Designing a minibinder against a Pseudomonas CheY-like receiver domain

The starting design is a 64-residue minibinder that rests one helix, a loop and several strands against a mostly helical patch of its target, a CheY chemotaxis protein or CheY-like receiver domain from an unclassified Pseudomonas. Nothing here comes from an experiment: the structures and all changes in binding are computed.

Target: MHSLNVLIIEEHPAQVLHLHQALNACGVFNVRVAEGVTALAQALKGGWAPDIALVDSRCDRTLVGALLEYPPQMSLIVRGEGRASPLELKARKEGIRVLGTLPLQPATRPLHAMLEHYRQTTPRAPKG

Starting binder: DEALKALKSFAREIKEEFPNAEIEPFRVKEDDKIKLYAAVYLGNKIYIFQAKGKKMRLVAIILR

Predicted complex (target, then binder):
Amino acid sequence: MHSLNVLIIEEHPAQVLHLHQALNACGVFNVRVAEGVTALAQALKGGWAPDIALVDSRCDRTLVGALLEYPPQMSLIVRGEGRASPLELKARKEGIRVLGTLPLQPATRPLHAMLEHYRQTTPRAPKG
Amino acid sequence: DEALKALKSFAREIKEEFPNAEIEPFRVKEDDKIKLYAAVYLGNKIYIFQAKGKKMRLVAIILR
């Protein structure tokens, strides 16, 4: 978990704090935050390549197009109600991997399980 | 003013979710402008937000 780069895409400060605390409890400490699409460039500055982005299911699906401009392509965890949100459908259509859906305020254990699934199913690049 | 409204909404949101969080607003003079920040003390971390328009944006996280 320590090597995962996770991006939180969230505009609401209390949700940012909740997600950051939950990620740290899962052993993820390489965390950046973008409060929305307009903040992506700043958050991804310096060639920081996120493995996973945590996104609210209610985000406008234009977010998908913005994410495609930042290779290598990150995987998504969608937060909110159910599957088939417009955001999730757009992401899948464009070939972005959606790891799954969690509640808006996910508990540590379900989040950890999804992160572990990513690690077990995603080949690691050599660090050199 | 806009920054003060953002701070009030921010503080209400944080306290609702984290009643034990301590919130300390502060101002910094930068380039002849006064910028409004808030420090949120939560556990062993300090989260620093900056007022930007109608929103508070996270700009730093400090371990204490």
């Amino acid at each position: 978990m320590h090597s995962l780069n996770v991006l939180i895409i969230e505009e609401h400060p209390a949700q940012v704090l909740h997600l950051h605390q939950a990620l740290n409890a899962c052993g993820v400490f390489n965390v950046r935050v973008a409060e929305g699409v307009t903040a992506l460039a700043q958050a991804l500055k310096g060639g920081w390549a996120p493995d996973i982005a945590l996104v609210d299911s209610r985000c406008d699906r234009t977010l998908v197009g913005a994410l495609l401009e930042y290779p290598p392509q990150m995987s998504l965890i969608v937060r909110g109600e159910g599957r088939a949100s417009p955001l999730e459908l757009k992401a899948r259509k464009e070939g972005i991997r959606v790891l799954g859906t969690l509640p808006l305020q996910p508990a540590t254990r379900p989040l950890h399980a999804m992160l572990e699934h990513y690690r077990q199913t995603t080949p690691r690049a050599p660090k050199g | 003013d806009e920054a003060l409204k953002a701070l009030k909404s921010f503080a209400r949101e944080i306290k609702e979710e984290f009643p034990n969080a301590e919130i300390e607003p502060f101002r910094v003079k930068e380039d002849d402008k006064i910028k409004l920040y808030a420090a949120v003390y939560l556990g062993n971390k300090i989260y620093i937000f900056q007022a930007k328009g109608k929103k508070m944006r996270l700009v730093a996280i400090i371990l204490r």

The binder's first helix and the following loop cover the target's Pro13, Ala14, Leu17 and His18. Its strands continue along the same target helix to His20, Gln21 and Asn24, and also reach the target's Val33, Glu11 and Glu35. Every mutation below is in the binder and is judged against the best design so far.

1. Ala60, in the fourth strand, has no steady contact with the target. What does Ala60→Glu do? Predicted affinity rises, and the mutation is kept. Glu60 makes no steady contact either, so the interface does not explain the gain.

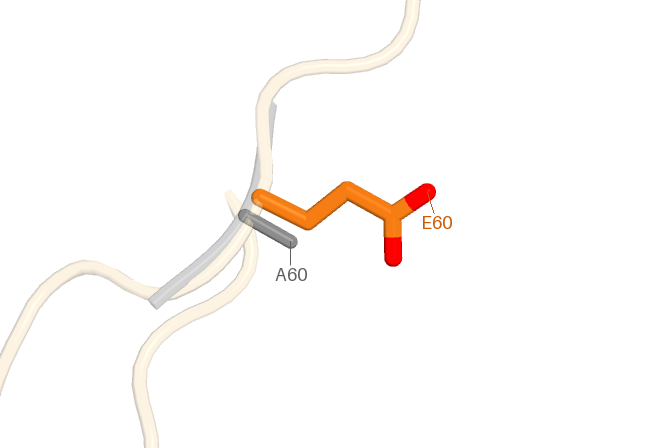
Ala60→Glu is shown with the old side chain in gray and the new in orange; target residues, blue in these close-ups, are too distant to appear here. These views use one predicted model apiece and draw its polar contacts as dashes; the text follows the consensus of the predictions, so the two can differ.

2. Lys45, in the third strand, lies against the target's His20 and Asn24 and hydrogen-bonds to Asn24. How does Lys45→Tyr fare? It brings a large rise in predicted affinity and joins Glu60 in the best design so far. Tyr45 touches the same two residues and keeps the hydrogen bond. With the partners unchanged, the likely advantage is fit: a flat, rigid ring may cover them better than a flexible, charged chain.

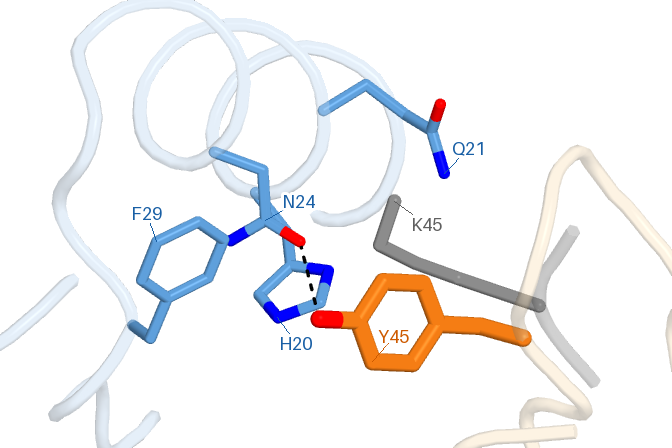
Lys45→Tyr is shown with the target's His20, Gln21, Asn24 and Phe29.

3. Arg57, in the fourth strand, rests on the target's Glu35 and forms a salt bridge with it. Does Arg57→Lys make a difference? Predicted affinity stays about level, and arginine remains. Lys57 still touches Glu35 but loses the salt bridge, which suggests that this pairing adds little, as is common for charges exposed to water.

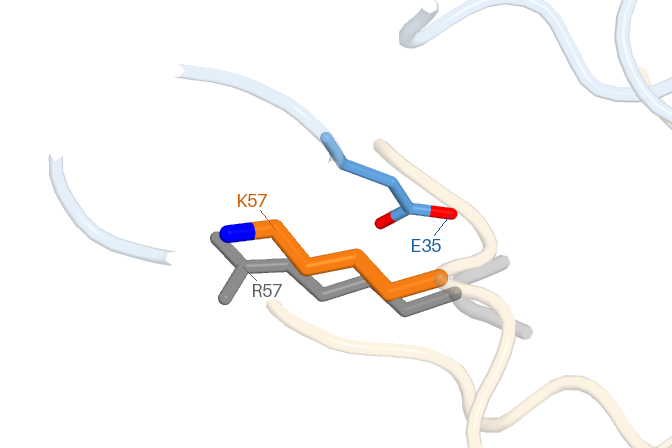
Arg57→Lys is shown with the target's Glu35.

4. Ile62, also in the fourth strand, makes no lasting contact with the target. What comes of Ile62→Lys? Predicted affinity goes up, so lysine is carried forward. Lys62 finds no steady partner on the target. A charged side chain may suit this part of the binder's surface better than a greasy one, but the contacts offer no explanation.

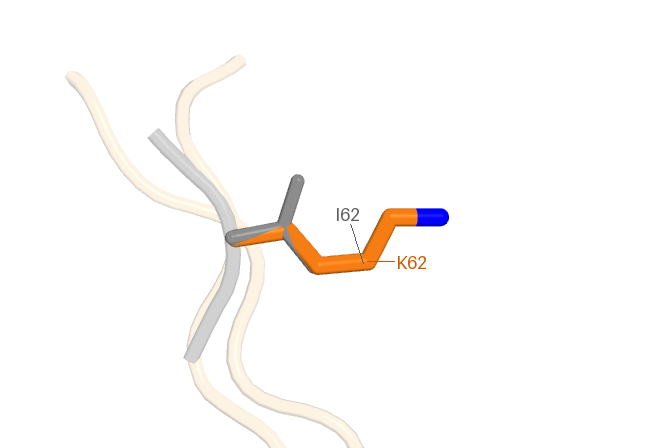
Ile62→Lys is shown, with no target residue near enough to draw.

5. Leu36, in the second strand, has no stable contact with the target. What happens with Leu36→Asn? There is no real change in predicted affinity, and leucine stays. Asn36 is likewise out of contact, so making a residue polar away from the interface does not automatically help.

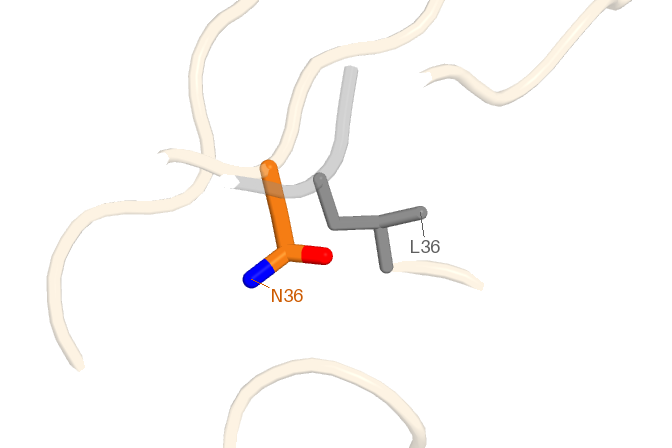
Leu36→Asn is shown, with no target residue in range.

6. Phe10, in the first helix, sits against the target's Pro13. How does the design respond to Phe10→Ile? Predicted affinity holds steady, and the mutation is set aside. Ile10 still meets Pro13, while its neighbors rearrange. The binder's Glu13 trades its contacts with the target's Ala14 for a hydrogen bond to His12, its Glu17 reaches the target's His18, and its Ile14 leaves Pro13. Either hydrophobic side chain seems able to cover the proline, with the other changes roughly canceling.

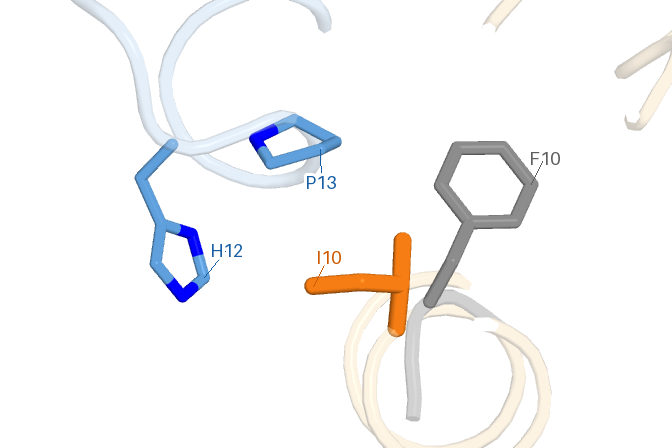
Phe10→Ile is shown with the target's His12 and Pro13.

7. The binder's Glu13, in the first helix, touches the target's Ala14 and hydrogen-bonds to its backbone. What is the effect of Glu13→Asp? Predicted affinity is much the same, and glutamate is retained. One carbon shorter, Asp13 only grazes Ala14, and the binder's Phe18 also loses touch with that residue. The backbone hydrogen bond appears to be dispensable.

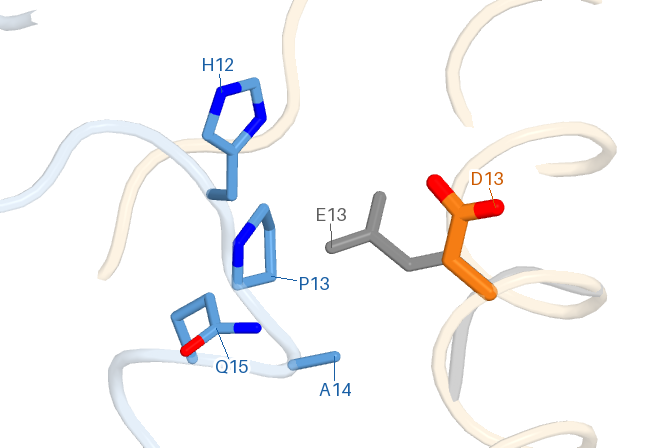
Glu13→Asp is shown with the target's His12, Pro13, Ala14 and Gln15.

8. Tyr47, in the third strand, lies on the target's Leu17 and His20 and hydrogen-bonds to His20 and Gln21. Where does Tyr47→Asn lead? Predicted affinity falls sharply, and the mutation is dropped. Asn47 keeps only the contact with Leu17. Asparagine can form hydrogen bonds, but it is probably too short to reach these partners, and it lacks the broad face of the ring.

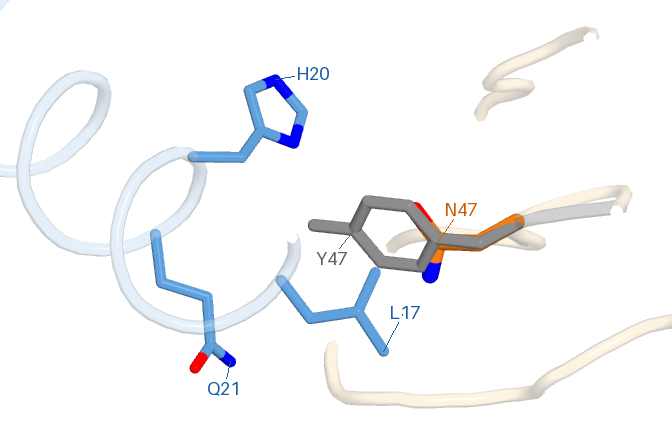
Tyr47→Asn is shown with the target's Leu17, His20 and Gln21.

9. Ile14, in the first helix, nestles against the target's Pro13, Ala14 and Leu17. What follows from Ile14→Gln? The result is a steep fall in predicted affinity, so isoleucine stays. The binder shifts on the target, and Gln14 hydrogen-bonds to Gln21 instead. The binder's Phe18, Val40 and Leu42 pick up contacts with Gln21, Leu17 and His20 respectively, but its Phe10 and Glu13 come away from Pro13 and Ala14. A polar amide probably sits poorly on this nonpolar patch, and the new contacts do not compensate.

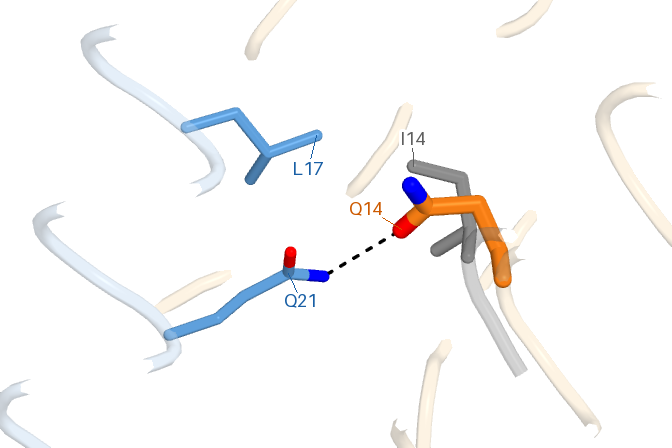
Ile14→Gln is shown with the target's Leu17 and Gln21, the old binder laid onto the new pose.

10. Tyr45 contacts the target's His20 and Asn24, with a hydrogen bond to the latter. How does Tyr45→His compare? Predicted affinity hardly moves, and tyrosine keeps its place. His45 no longer lies against Asn24, but preserves the hydrogen bond and the contact with His20. Taken with the lysine comparison, this suggests that the position favors a ring able to hydrogen-bond, with some freedom in size.

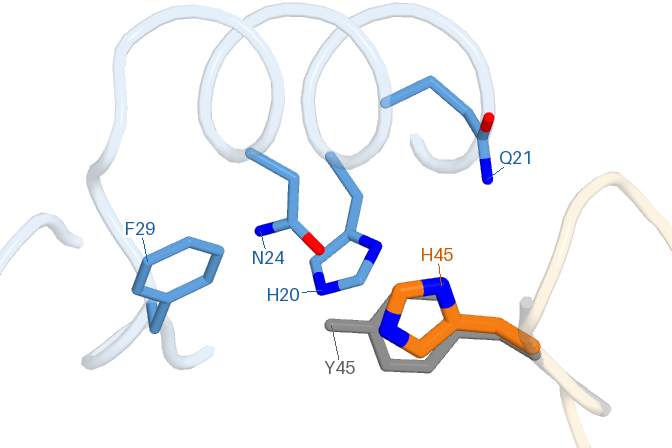
Tyr45→His is shown with the target's His20, Gln21, Asn24 and Phe29.

11. Phe18, in the loop after the first helix, touches the target's Ala14, Leu17 and His18. What does Phe18→Val bring? Predicted affinity rises, and valine enters the best design so far. Val18 reaches all three residues. The binder's Glu17 gains a backbone hydrogen bond to His18 and loses its bond to the target's Gln105, while the binder's Ile14 loses contact with Leu17. The smaller side chain may let the loop settle more comfortably against the target helix.

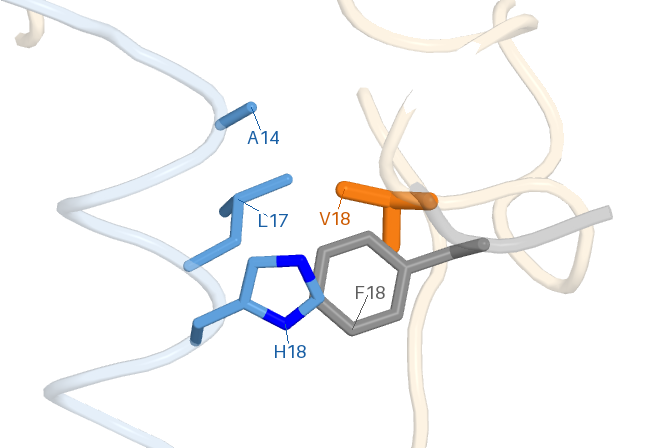
Phe18→Val is shown with the target's Ala14, Leu17 and His18.

12. Ile14 now rests on the target's Pro13 and Ala14. What about Ile14→Val? Predicted affinity is essentially unchanged, and the mutation is not adopted. Val14 contacts Leu17 instead, and the binder's Val40 takes over from Leu42 in touching that same residue. Since valine is tolerated and glutamine was not, nonpolar character seems to matter more here than exact contacts.

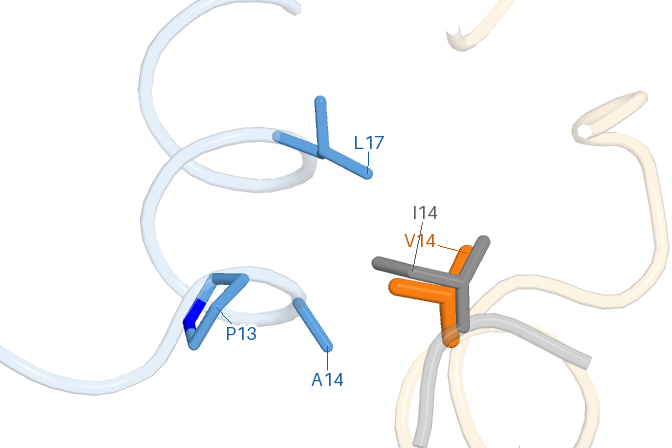
Ile14→Val is shown with the target's Pro13, Ala14 and Leu17.

13. Tyr47 still spans the target's Leu17 and His20, with hydrogen bonds to His20 and Gln21. What results from Tyr47→Gly? Predicted affinity falls a long way, and tyrosine is retained. The binder can no longer be placed on the target with confidence, so no new contacts can be described. Glycine removes the whole side chain and may also loosen the strand. Together with the asparagine result, this points to Tyr47 as an anchor.

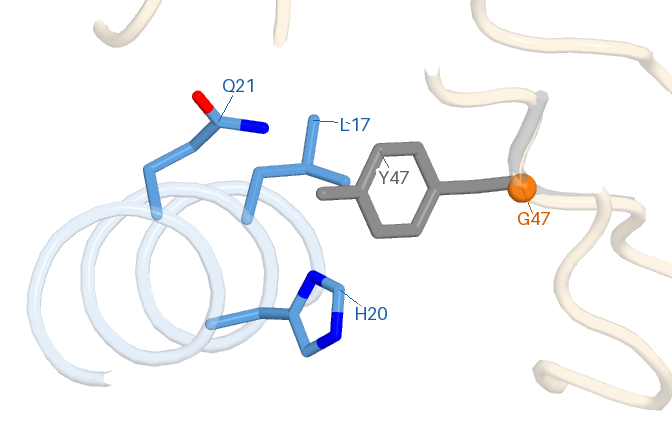
Tyr47→Gly is shown with the target's Leu17, His20 and Gln21, the variant laid onto the earlier design's pose.

14. The binder's Glu13 still touches the target's Ala14 and bonds to its backbone. With Val18 in place, what does Glu13→Asp do? Once again predicted affinity stays level, and glutamate remains. Asp13 has no steady target contact, while the binder's Leu58 gains a backbone hydrogen bond to the target's Glu35. In both settings, the design seems to depend little on the reach of Glu13.

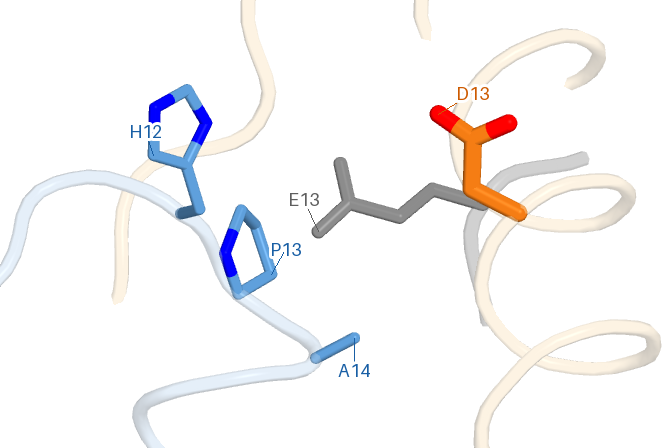
Glu13→Asp is shown with the target's His12, Pro13 and Ala14.

15. Ser9, in the first helix, has no lasting contact with the target. Does Ser9→Ala matter? The design shows about the same predicted affinity, so serine stays. Ala9 makes no steady contact either. Alanine generally favors helices, but no benefit shows here.

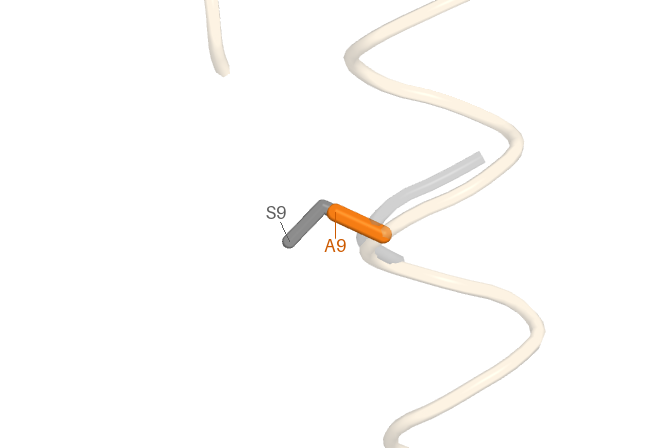
Ser9→Ala is shown, with no target residue close enough to appear.

16. Leu42, in the second strand, lies against the target's Leu17 and Gln21. How does Leu42→Phe turn out? Predicted affinity neither rises nor falls appreciably, and leucine is kept. Phe42 holds both contacts and adds a backbone hydrogen bond to Gln21. There seems to be room for a ring, but an extra bond need not improve a design.

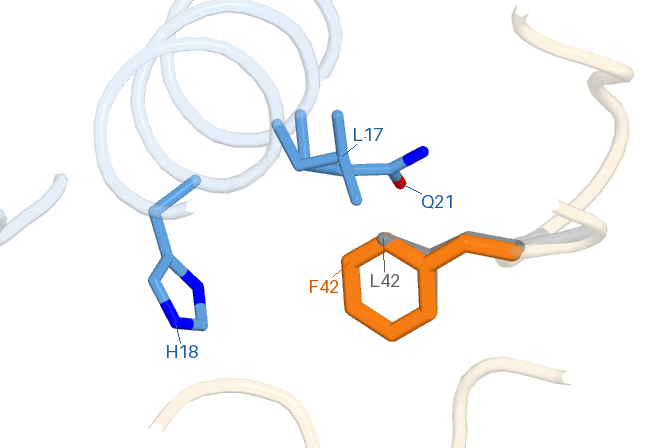
Leu42→Phe is shown with the target's Leu17, His18 and Gln21.

The best design overall carries Phe18→Val, Lys45→Tyr, Ala60→Glu and Ile62→Lys. Its predicted affinity is far above that of the start, and its interface is modelled with confidence.

Final binder: DEALKALKSFAREIKEEVPNAEIEPFRVKEDDKIKLYAAVYLGNYIYIFQAKGKKMRLVEIKLR

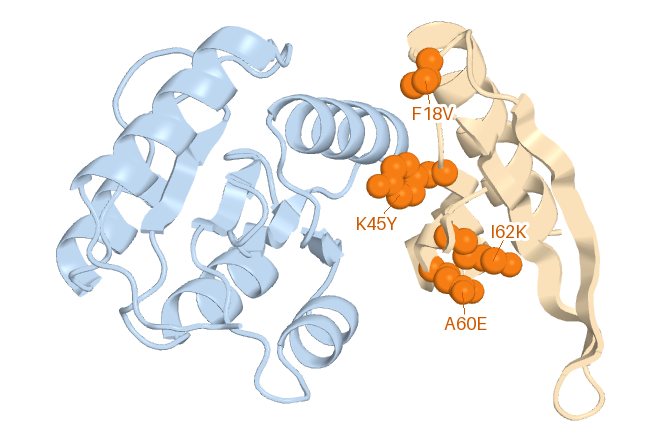
The final complex is shown with the target in pale blue, the binder in pale orange and the side chains that differ from the start as orange spheres.

The predictions favor a binder that covers the target helix from Pro13 to Asn24 with two kinds of surface. Over the target's Pro13, Ala14 and Leu17, they favor nonpolar side chains: phenylalanine or isoleucine at binder position 10, isoleucine or valine at 14, valine over phenylalanine at 18, and leucine or phenylalanine at 42. Over the target's His20, Gln21 and Asn24, they favor rings that can hydrogen-bond: tyrosine at 47, and tyrosine or histidine at 45.

The polar contacts of the binder's Glu13 and Arg57 appear less important, and those of Phe49, Lys55 and Ile61 persist but were not probed. Glu60 and Lys62 are favored for reasons the contacts do not reveal. The changes to avoid, by these predictions, are shrinking Tyr47 and placing a polar side chain such as glutamine at position 14.